# Mutating a minibinder against bifunctional protein PaaZ

The target is bifunctional protein PaaZ from Alphaproteobacteria.

Target sequence: MGLYYEDFEPGARHATQRRTVIEADISQFAGLTGDFNPLHMDEIFAAESDFGGRITHGPMLVGMAFGLASGLLNGTVLGLLEITWKFVRPVRGGDTVSVVVRVLDKRMTKKADRGVVELELDITNQHGEQVQQGQAKLMVRTRASEA

Starting binder sequence: DDEFDLTEEEAQERIERAVEEALEEAENDPDPYLRIVIVYLEDGTVIIAVIFVYKKGGEIFLFLFIFRFRFPRR

The predicted pose of the binder on its target:
């Protein structure tokens, strides 16, 4: 069970497990979305680009970040209200990523059974470099709503 | 100020504010920027506004995509 509204403490940090991005992930995301851009699919094309080689789809990592963070969220999140996301550095097959989730703020709604939690997600690679940075506003159940 | 059960007018204002904030962010940072706002209306409609912003040649390019879905409340 994820954290209830009361369990999120502003300033707290939660580290996730690591995940290695593999070529199969990239191919599966391309197949799911229909995005077969040669920057992701064609090493000859990508090698000639400013990236110097194939890169992942940026949005794939957004989903992976929430997946890595899911232990904090599963079962207690009522809804996603907003995300903002910056794509700072390319990610490639073979890179290992992890997430640090930082609680920015929280506030109750008029309904006593839920509140809004604001999170920062900092995604880093195996070299300690930031690859993406995100923020999320989530509607989260209070512990009282469990009754 | 509930985050669910917004009116159409409240949803429009929230989306417009999100666009303004995305443009301000792009002024200060060259990195590509994605913002997704999910608005839940009184009648069970969900609006998803996807905002993508990047700079090229000193110019800011903004793309806004709006999707509307009706979900049964029960």
């Amino acid at each position: 069970m994820g954290l209830y509204y009361e369990d999120f403490e502003p300033g707290a940090r939660h580290a996730t497990q690591r995940r290695t991005v593999i070529e199969a992930d990239i191919s599966q995301f391309a197949g799911l979305t229909g995005d077969f851009n040669p920057l992701h699919m064609d090493e000859i094309f990508a090698a000639e680009s400013d990236f110097g080689g194939r890169i992942t789809h940026g949005p794939m990592l957004v989903g992976m970040a929430f997946g890595l963070a899911s232990g904090l969220l599963n079962g207690t999140v009522l809804g996603l209200l907003e995300i903002t996301w910056k794509f700072v550095r390319p990610v490639r097959g073979g890179d290992t990523v992890s997430v640090v989730v930082r609680v920015l703020d929280k506030r109750m709604t008029k309904k006593a059974d839920r509140g809004v939690v604001e999170l920062e997600l900092d995604i880093t690679n195996q070299h300690g470099e930031q690859v993406q940075q995100g923020q999320a506003k989530l509607m989260v159940r209070t512990r009282a709503s469990e009754a | 100020d509930d985050e669910f059960d917004l009116t159409e007018e409240e949803a429009q204002e929230r989306i417009e504010r999100a666009v303004e904030e995305a443009l301000e962010e792009a002024e200060n940072d060259p990195d590509p920027y994605l913002r997704i706002v999910i608005v839940y209306l009184e009648d069970g409609t969900v609006i998803i506004a996807v905002i993508f912003v990047y700079k090229k040649g000193g110019e800011i390019f903004l793309f806004l995509f709006i999707f509307r879905f009706r979900f049964p409340r029960r």

All structures and binding effects here are computed predictions, not experimental measurements.

## Step 1: histidine in place of Asp31, methionine in place of Arg35

The binder's loop residue Asp31 touches target Val88, while its strand residue Arg35 contacts target Thr84 and forms a salt bridge with Glu82. Predicted binding improves, making this variant the incumbent, the best design so far. His31 keeps the valine contact, and Met35 lies against both of arginine's partners. Charge pairing seems dispensable here, though either mutation could supply the gain.

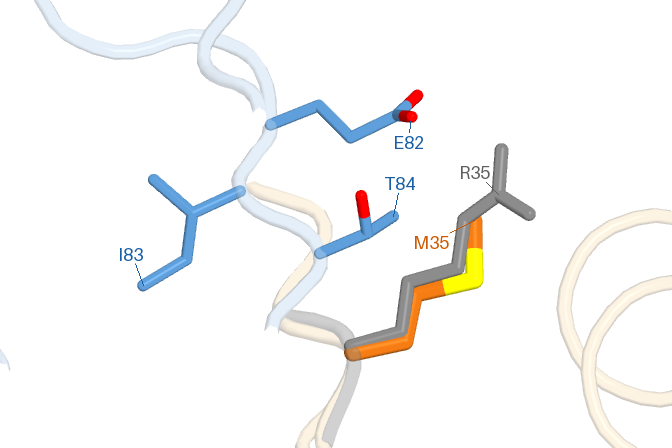
Methionine (orange) in place of Arg35 (gray), beside target Glu82, Ile83 and Thr84 (blue). Throughout, dashed lines are the polar contacts of just the one model drawn; a bond that most other predictions lack is treated as absent in the text.

## Step 2: tryptophan in place of Phe4, asparagine in place of Leu34

Phe4, in the binder's N-terminal loop, touches target Met139; strand residue Leu34 contacts target Phe87 and pairs backbones with Trp85. Against the incumbent, this variant likely loses heavily on binding and is dropped. It cannot be placed reliably, so excess bulk or misplaced polarity is only a guess.

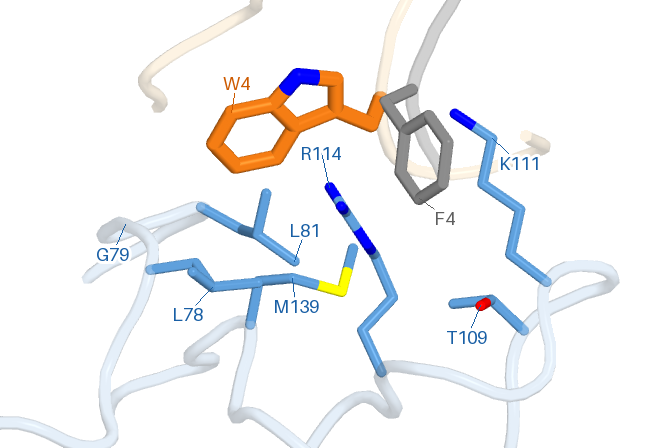
Tryptophan in place of Phe4, with target Leu81, Arg114 and Met139.

## Step 3: aspartate in place of Glu3, methionine in place of Leu34

Binder loop residue Glu3 touches target Leu81 and pairs with Arg107; binder Leu34 rests on target Phe87. The variant brings a predicted affinity gain and becomes the incumbent. Asp3 keeps both partners, while Met34 adds packing against target Val62 and Trp85. Flexible methionine may fit this hydrophobic patch better, although its effect is not isolated.

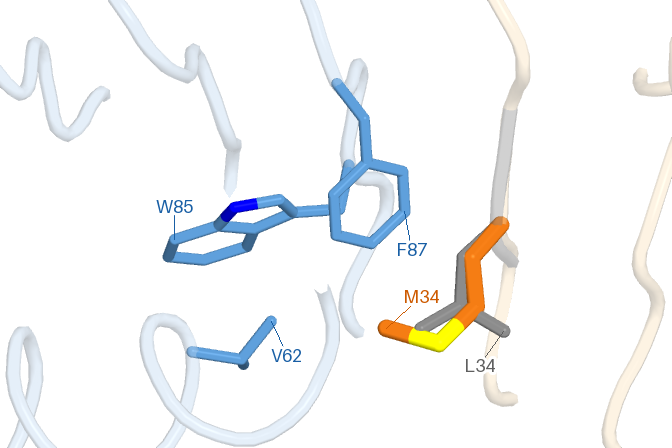
Methionine in place of Leu34, with target Val62, Trp85 and Phe87.

## Step 4: lysine in place of Arg14, phenylalanine in place of Tyr33

The binder's helical Arg14 pairs with target Glu82, and its strand residue Tyr33 touches target Thr84 and Lys86. Given these mutations, binding is expected to diminish sharply, so the incumbent stays. Lys14 has no lasting contact, and Phe33 keeps only target Lys86. Those losses do not clearly explain so large a drop.

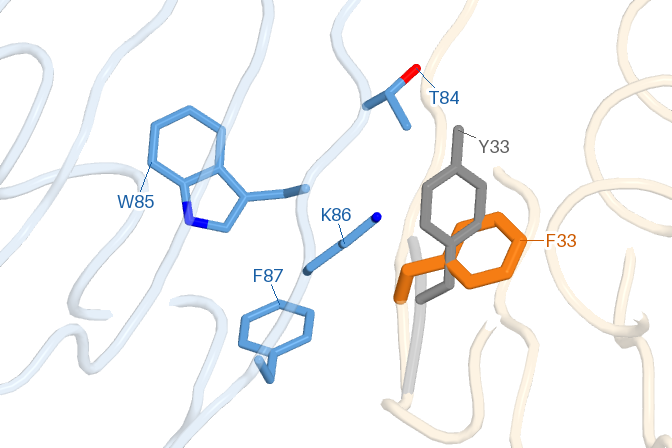
Phenylalanine in place of Tyr33, with target Thr84 and Lys86.

## Step 5: glutamine in place of Glu25, arginine in place of Val37

The binder's helical Glu25 grazes target Lys86, and its strand residue Val37 skims target Leu81 and Glu82. This binder is predicted to bind about as strongly as the incumbent and is not kept. Arg37 gains a salt bridge to target Glu82 as binder Arg14 loses one, perhaps an even trade.

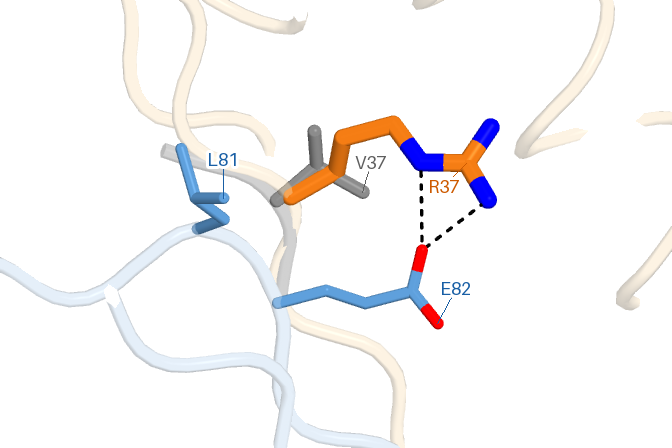
Arginine in place of Val37, with target Leu81 and Glu82.

## Step 6: glutamine in place of Asp1, asparagine in place of Val39

The binder's terminal Asp1 brushes target Arg107 and Lys110; its strand residue Val39 has no regular target partner. The computed verdict is improved binding, and both mutations are kept. Neither new residue steadily touches the target. Any benefit may be indirect, as binder Asp5 now pairs with target Lys110 and binder Tyr40 reaches target Met139.

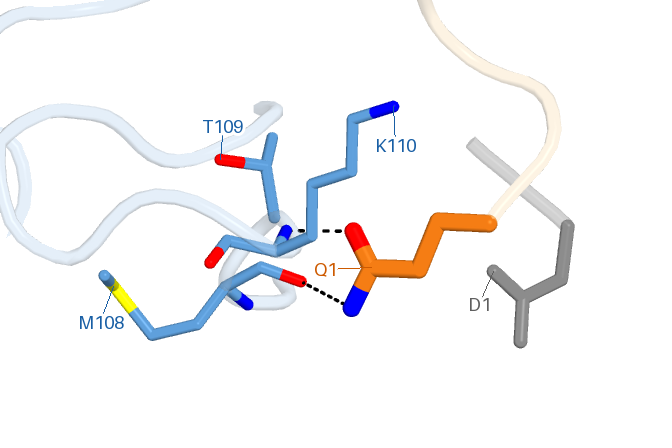
Glutamine in place of Asp1, with target Met108, Thr109 and Lys110.

## Step 7: threonine in place of Glu25, valine in place of Pro32

Binder Glu25 now pairs with target Lys86, and loop residue Pro32 shares a backbone hydrogen bond with target Phe87. The variant is predicted to lose badly to the incumbent and is discarded. Thr25 gives up the salt bridge, while Val32 keeps the backbone bond. Proline's rigidity may help position the adjoining strand, but the two effects are not separated.

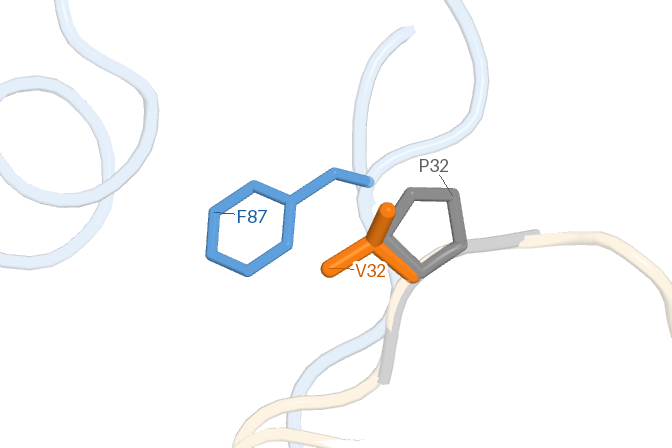
Valine in place of Pro32, with target Phe87.

## Step 8: aspartate in place of Gln1, proline in place of Tyr40

Binder Gln1 has no steady partner; strand residue Tyr40 hydrogen-bonds to target Leu80's backbone and touches Leu81 and Met139. Predicted affinity falls, and the incumbent stands. Asp1 stays unengaged, and Pro40 retains only target Leu81. Tyrosine's lost contacts are a plausible cause, though restoring Asp1 may contribute.

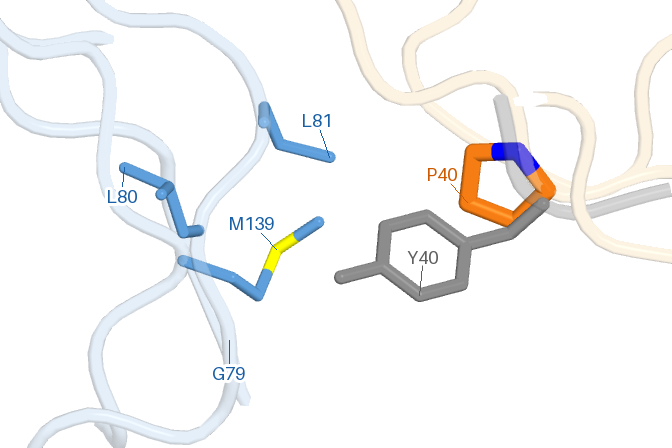
Proline in place of Tyr40, with target Leu80, Leu81 and Met139.

## Step 9: threonine in place of Gln1, isoleucine in place of Tyr40

Again binder Gln1 is free, and Tyr40 engages target Leu80, Leu81 and Met139. With this pair, weaker binding is expected, and neither is kept. Thr1 grazes target Arg107; Ile40 loses the hydrogen bond and only skims target Leu81 and Met139. Even a strand-friendly hydrophobic residue seems a poor substitute for tyrosine.

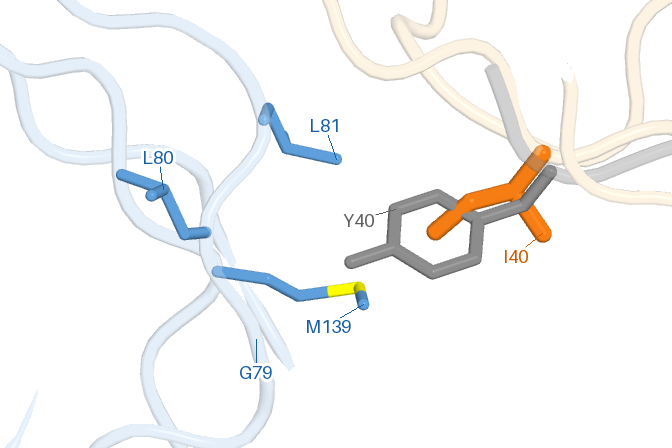
Isoleucine in place of Tyr40, with target Leu80, Leu81 and Met139.

## Step 10: proline in place of Asp2, tryptophan in place of Ile38

Binder loop residue Asp2 makes no lasting contact; strand residue Ile38 touches target Leu80 and Leu81, pairing backbones with the latter. This binder is modelled as binding more strongly than the incumbent and replaces it. Pro2 stays free, while Trp38 keeps isoleucine's contacts and extends over target Glu82 and Ile83. The broad ring probably helps, though proline may too.

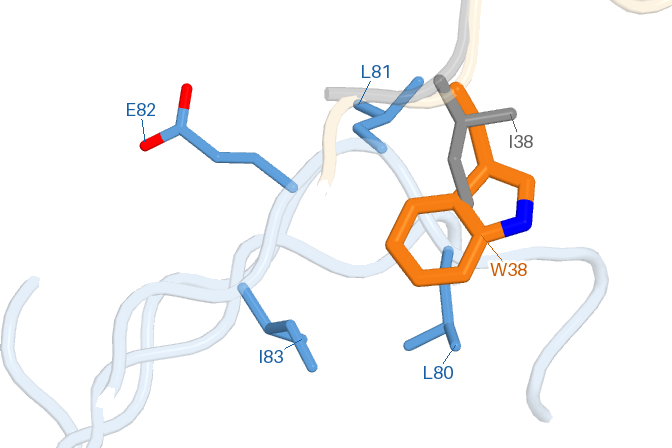
Tryptophan in place of Ile38, with target Leu80 through Ile83.

## Step 11: leucine in place of Asp3, isoleucine in place of Asp29

The binder's loop residues Asp3 and Asp29 form salt bridges with target Arg107 and Lys86, respectively. The prediction is greatly weakened binding, so both aspartates stay. Leu3 settles against target Leu81 and Val116, and Ile29 against target Lys86. Nonpolar contact apparently cannot replace charge pairing at one or both sites.

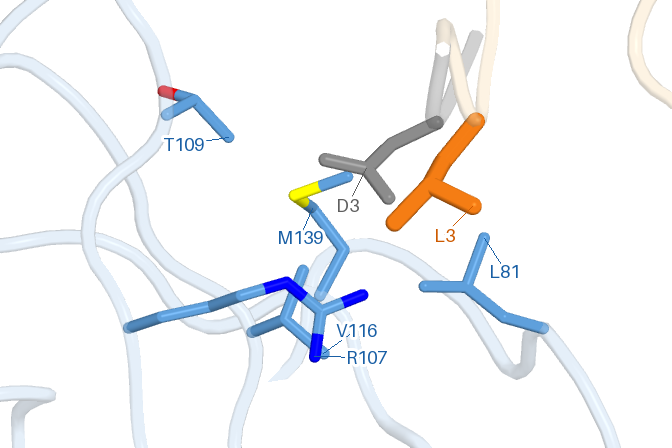
Leucine in place of Asp3, with target Leu81, Arg107 and Val116.

## Step 12: tryptophan in place of Ile36, leucine in place of Trp38

On the binder strand, Ile36 packs and pairs backbones with target Ile83, while Trp38 spans target Leu80 through Ile83. Against the incumbent, this variant likely loses by a wide margin and is set aside. Trp36 gains no partner, and Leu38 no longer reaches target Glu82 or Ile83. Tryptophan's value appears to depend on its position.

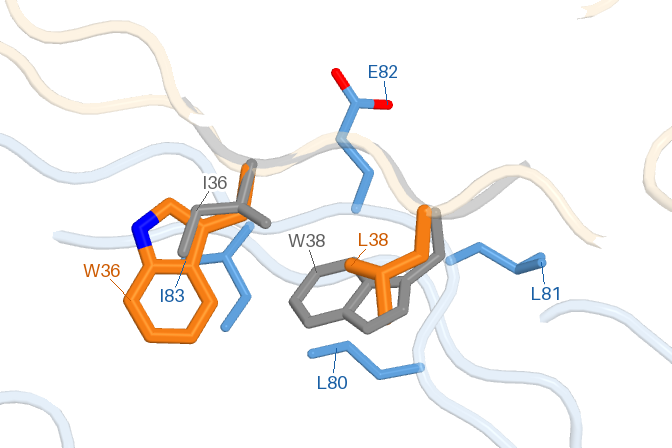
Leucine in place of Trp38 and tryptophan in place of Ile36, with target Leu80 through Ile83.

## Step 13: serine in place of Asp5, phenylalanine in place of Trp38

Binder loop residue Asp5 pairs with target Lys110, and Trp38 covers target Leu80 through Ile83. The result is a predicted affinity loss, leaving the incumbent in place. Ser5 disengages, Phe38 misses target Glu82, and binder Phe4 sheds contacts. A looser loop, a smaller ring or both could be responsible.

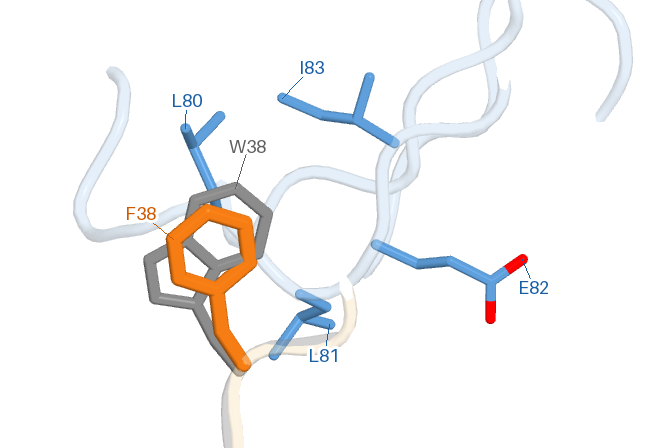
Phenylalanine in place of Trp38, with target Leu80 through Ile83.

## Step 14: aspartate in place of His31, arginine in place of Met35

Binder His31 rests on target Val88, and Met35 on target Glu82 and Thr84. Given this return to the starting residues, binding is expected to diminish, and the incumbent holds. Arg35 regains its salt bridge, but Asp31 only brushes target Phe87 and Val88. As in step 1, the bridge seems not to outweigh what histidine and methionine offer together.

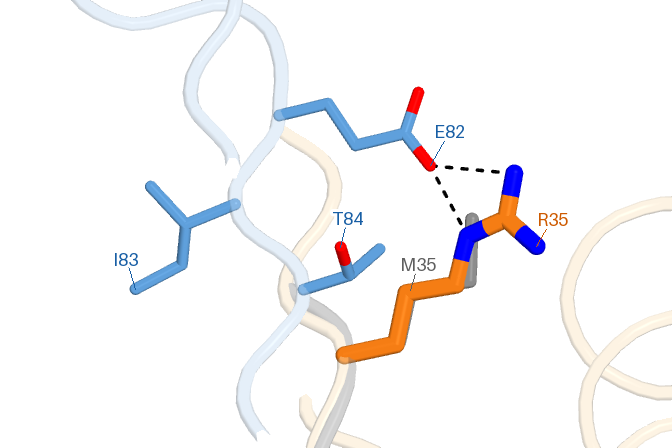
Arginine in place of Met35, with target Glu82, Ile83 and Thr84.

## Step 15: arginine in place of Glu25, serine in place of Tyr33

Binder Glu25 pairs with target Lys86, and Tyr33 lies over target Thr84 and Lys86. This binder is computed to bind about as strongly as the incumbent, which stays. Arg25 merely grazes target Thr84, and Ser33 skims target Trp85 through Phe87. The original contacts therefore seem to contribute little.

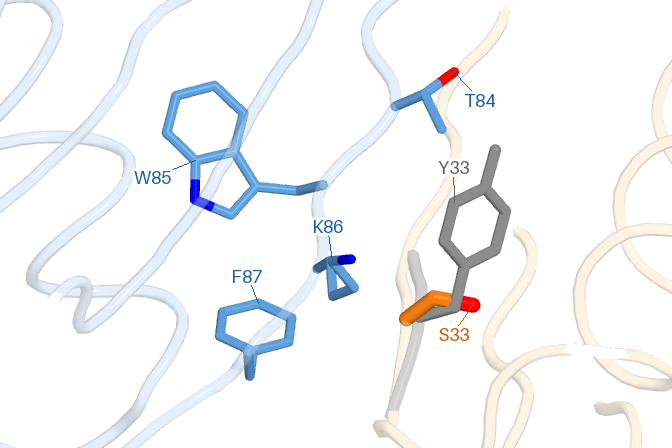
Serine in place of Tyr33, with target Thr84 through Phe87.

## Step 16: tryptophan in place of Tyr33, proline in place of Tyr40

Binder Tyr33 touches target Thr84 and Lys86, while Tyr40 engages target Leu80, Leu81 and Met139. The computed call is far weaker binding, and both tyrosines remain. No dependable bound arrangement emerges, so contacts offer no explanation. Proline, also present in step 8, may distort the strand, with tryptophan's bulk perhaps compounding the damage.

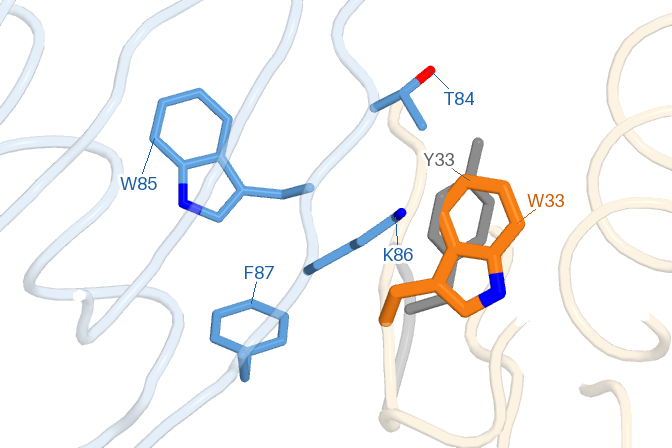
Tryptophan in place of Tyr33, with target Thr84 through Phe87.

## Step 17: leucine in place of Phe4, asparagine in place of Asp29

Binder Phe4 nestles among target Thr109, Lys110, Lys111, Arg114 and Met139; binder Asp29 pairs with target Lys86. The variant is predicted to lose heavily to the incumbent and is dropped. Leu4 keeps only target Lys111 and Met139, and Asn29 forfeits the salt bridge. Either the missing ring or the missing charge could account for this.

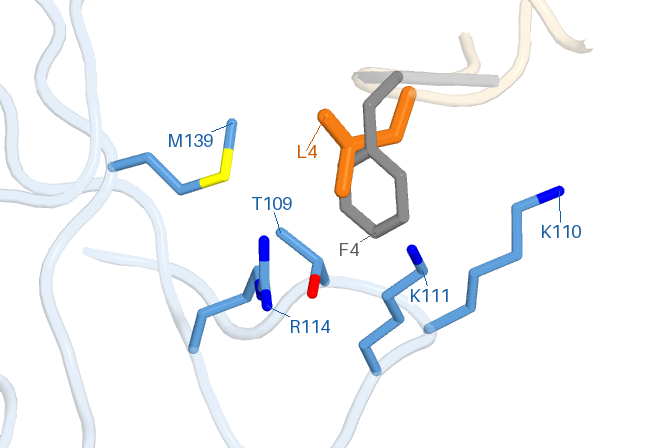
Leucine in place of Phe4, with target Thr109, Lys111, Arg114 and Met139.

## Step 18: tyrosine in place of Phe4, serine in place of Tyr33

Binder Phe4 occupies that same niche, and Tyr33 contacts target Thr84 and Lys86. Predicted affinity is roughly level, so the incumbent remains. Tyr4 preserves the ring's contacts and adds hydrogen bonds to target Thr109 and the Lys111 backbone, while Ser33 makes only glancing contact. The new bonds may merely repay the cost of removing water from the hydroxyl.

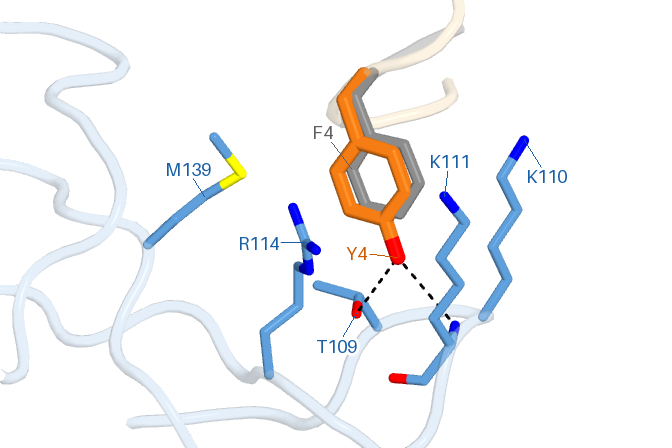
Tyrosine in place of Phe4, with target Thr109, Lys111, Arg114 and Met139.

## The resulting design and what PaaZ favors

The best design carries the mutations of steps 1, 3, 6 and 10 and is predicted to bind far better than the start.

Final sequence: QPDFDLTEEEAQERIERAVEEALEEAENDPHPYMMIVWNYLEDGTVIIAVIFVYKKGGEIFLFLFIFRFRFPRR

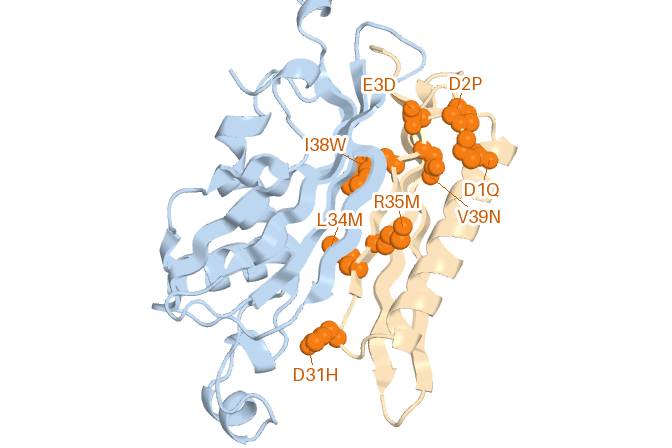
The final complex, with the target pale blue, the binder pale orange and side chains that differ from the start as orange spheres.

The predictions favor a binder that pairs its backbone, through positions 32, 34, 36 and 38, with the target strand from Leu81 to Phe87. Along this binder segment they prefer rigid proline at 32, flexible nonpolar methionine at 34, isoleucine at 36, broad tryptophan at 38 and hydrogen-bonding tyrosine at 40. His31 with Met35 fares better than the original charged pair.

On the flanks, they favor an aromatic ring at binder position 4 and acidic residues at 3, 5 and 29, facing target Arg107, Lys110 and Lys86, respectively. Binder positions 25 and 33 look more tolerant, although variants carrying Thr25, Phe33 or Trp33 fare poorly.

Because every step pairs two mutations, these single-position preferences remain inferences. With that caution, the predictions argue against neutralizing the acidic anchors, putting leucine or tryptophan at 4 or asparagine at 34, shrinking Trp38, or replacing Pro32 or Tyr40.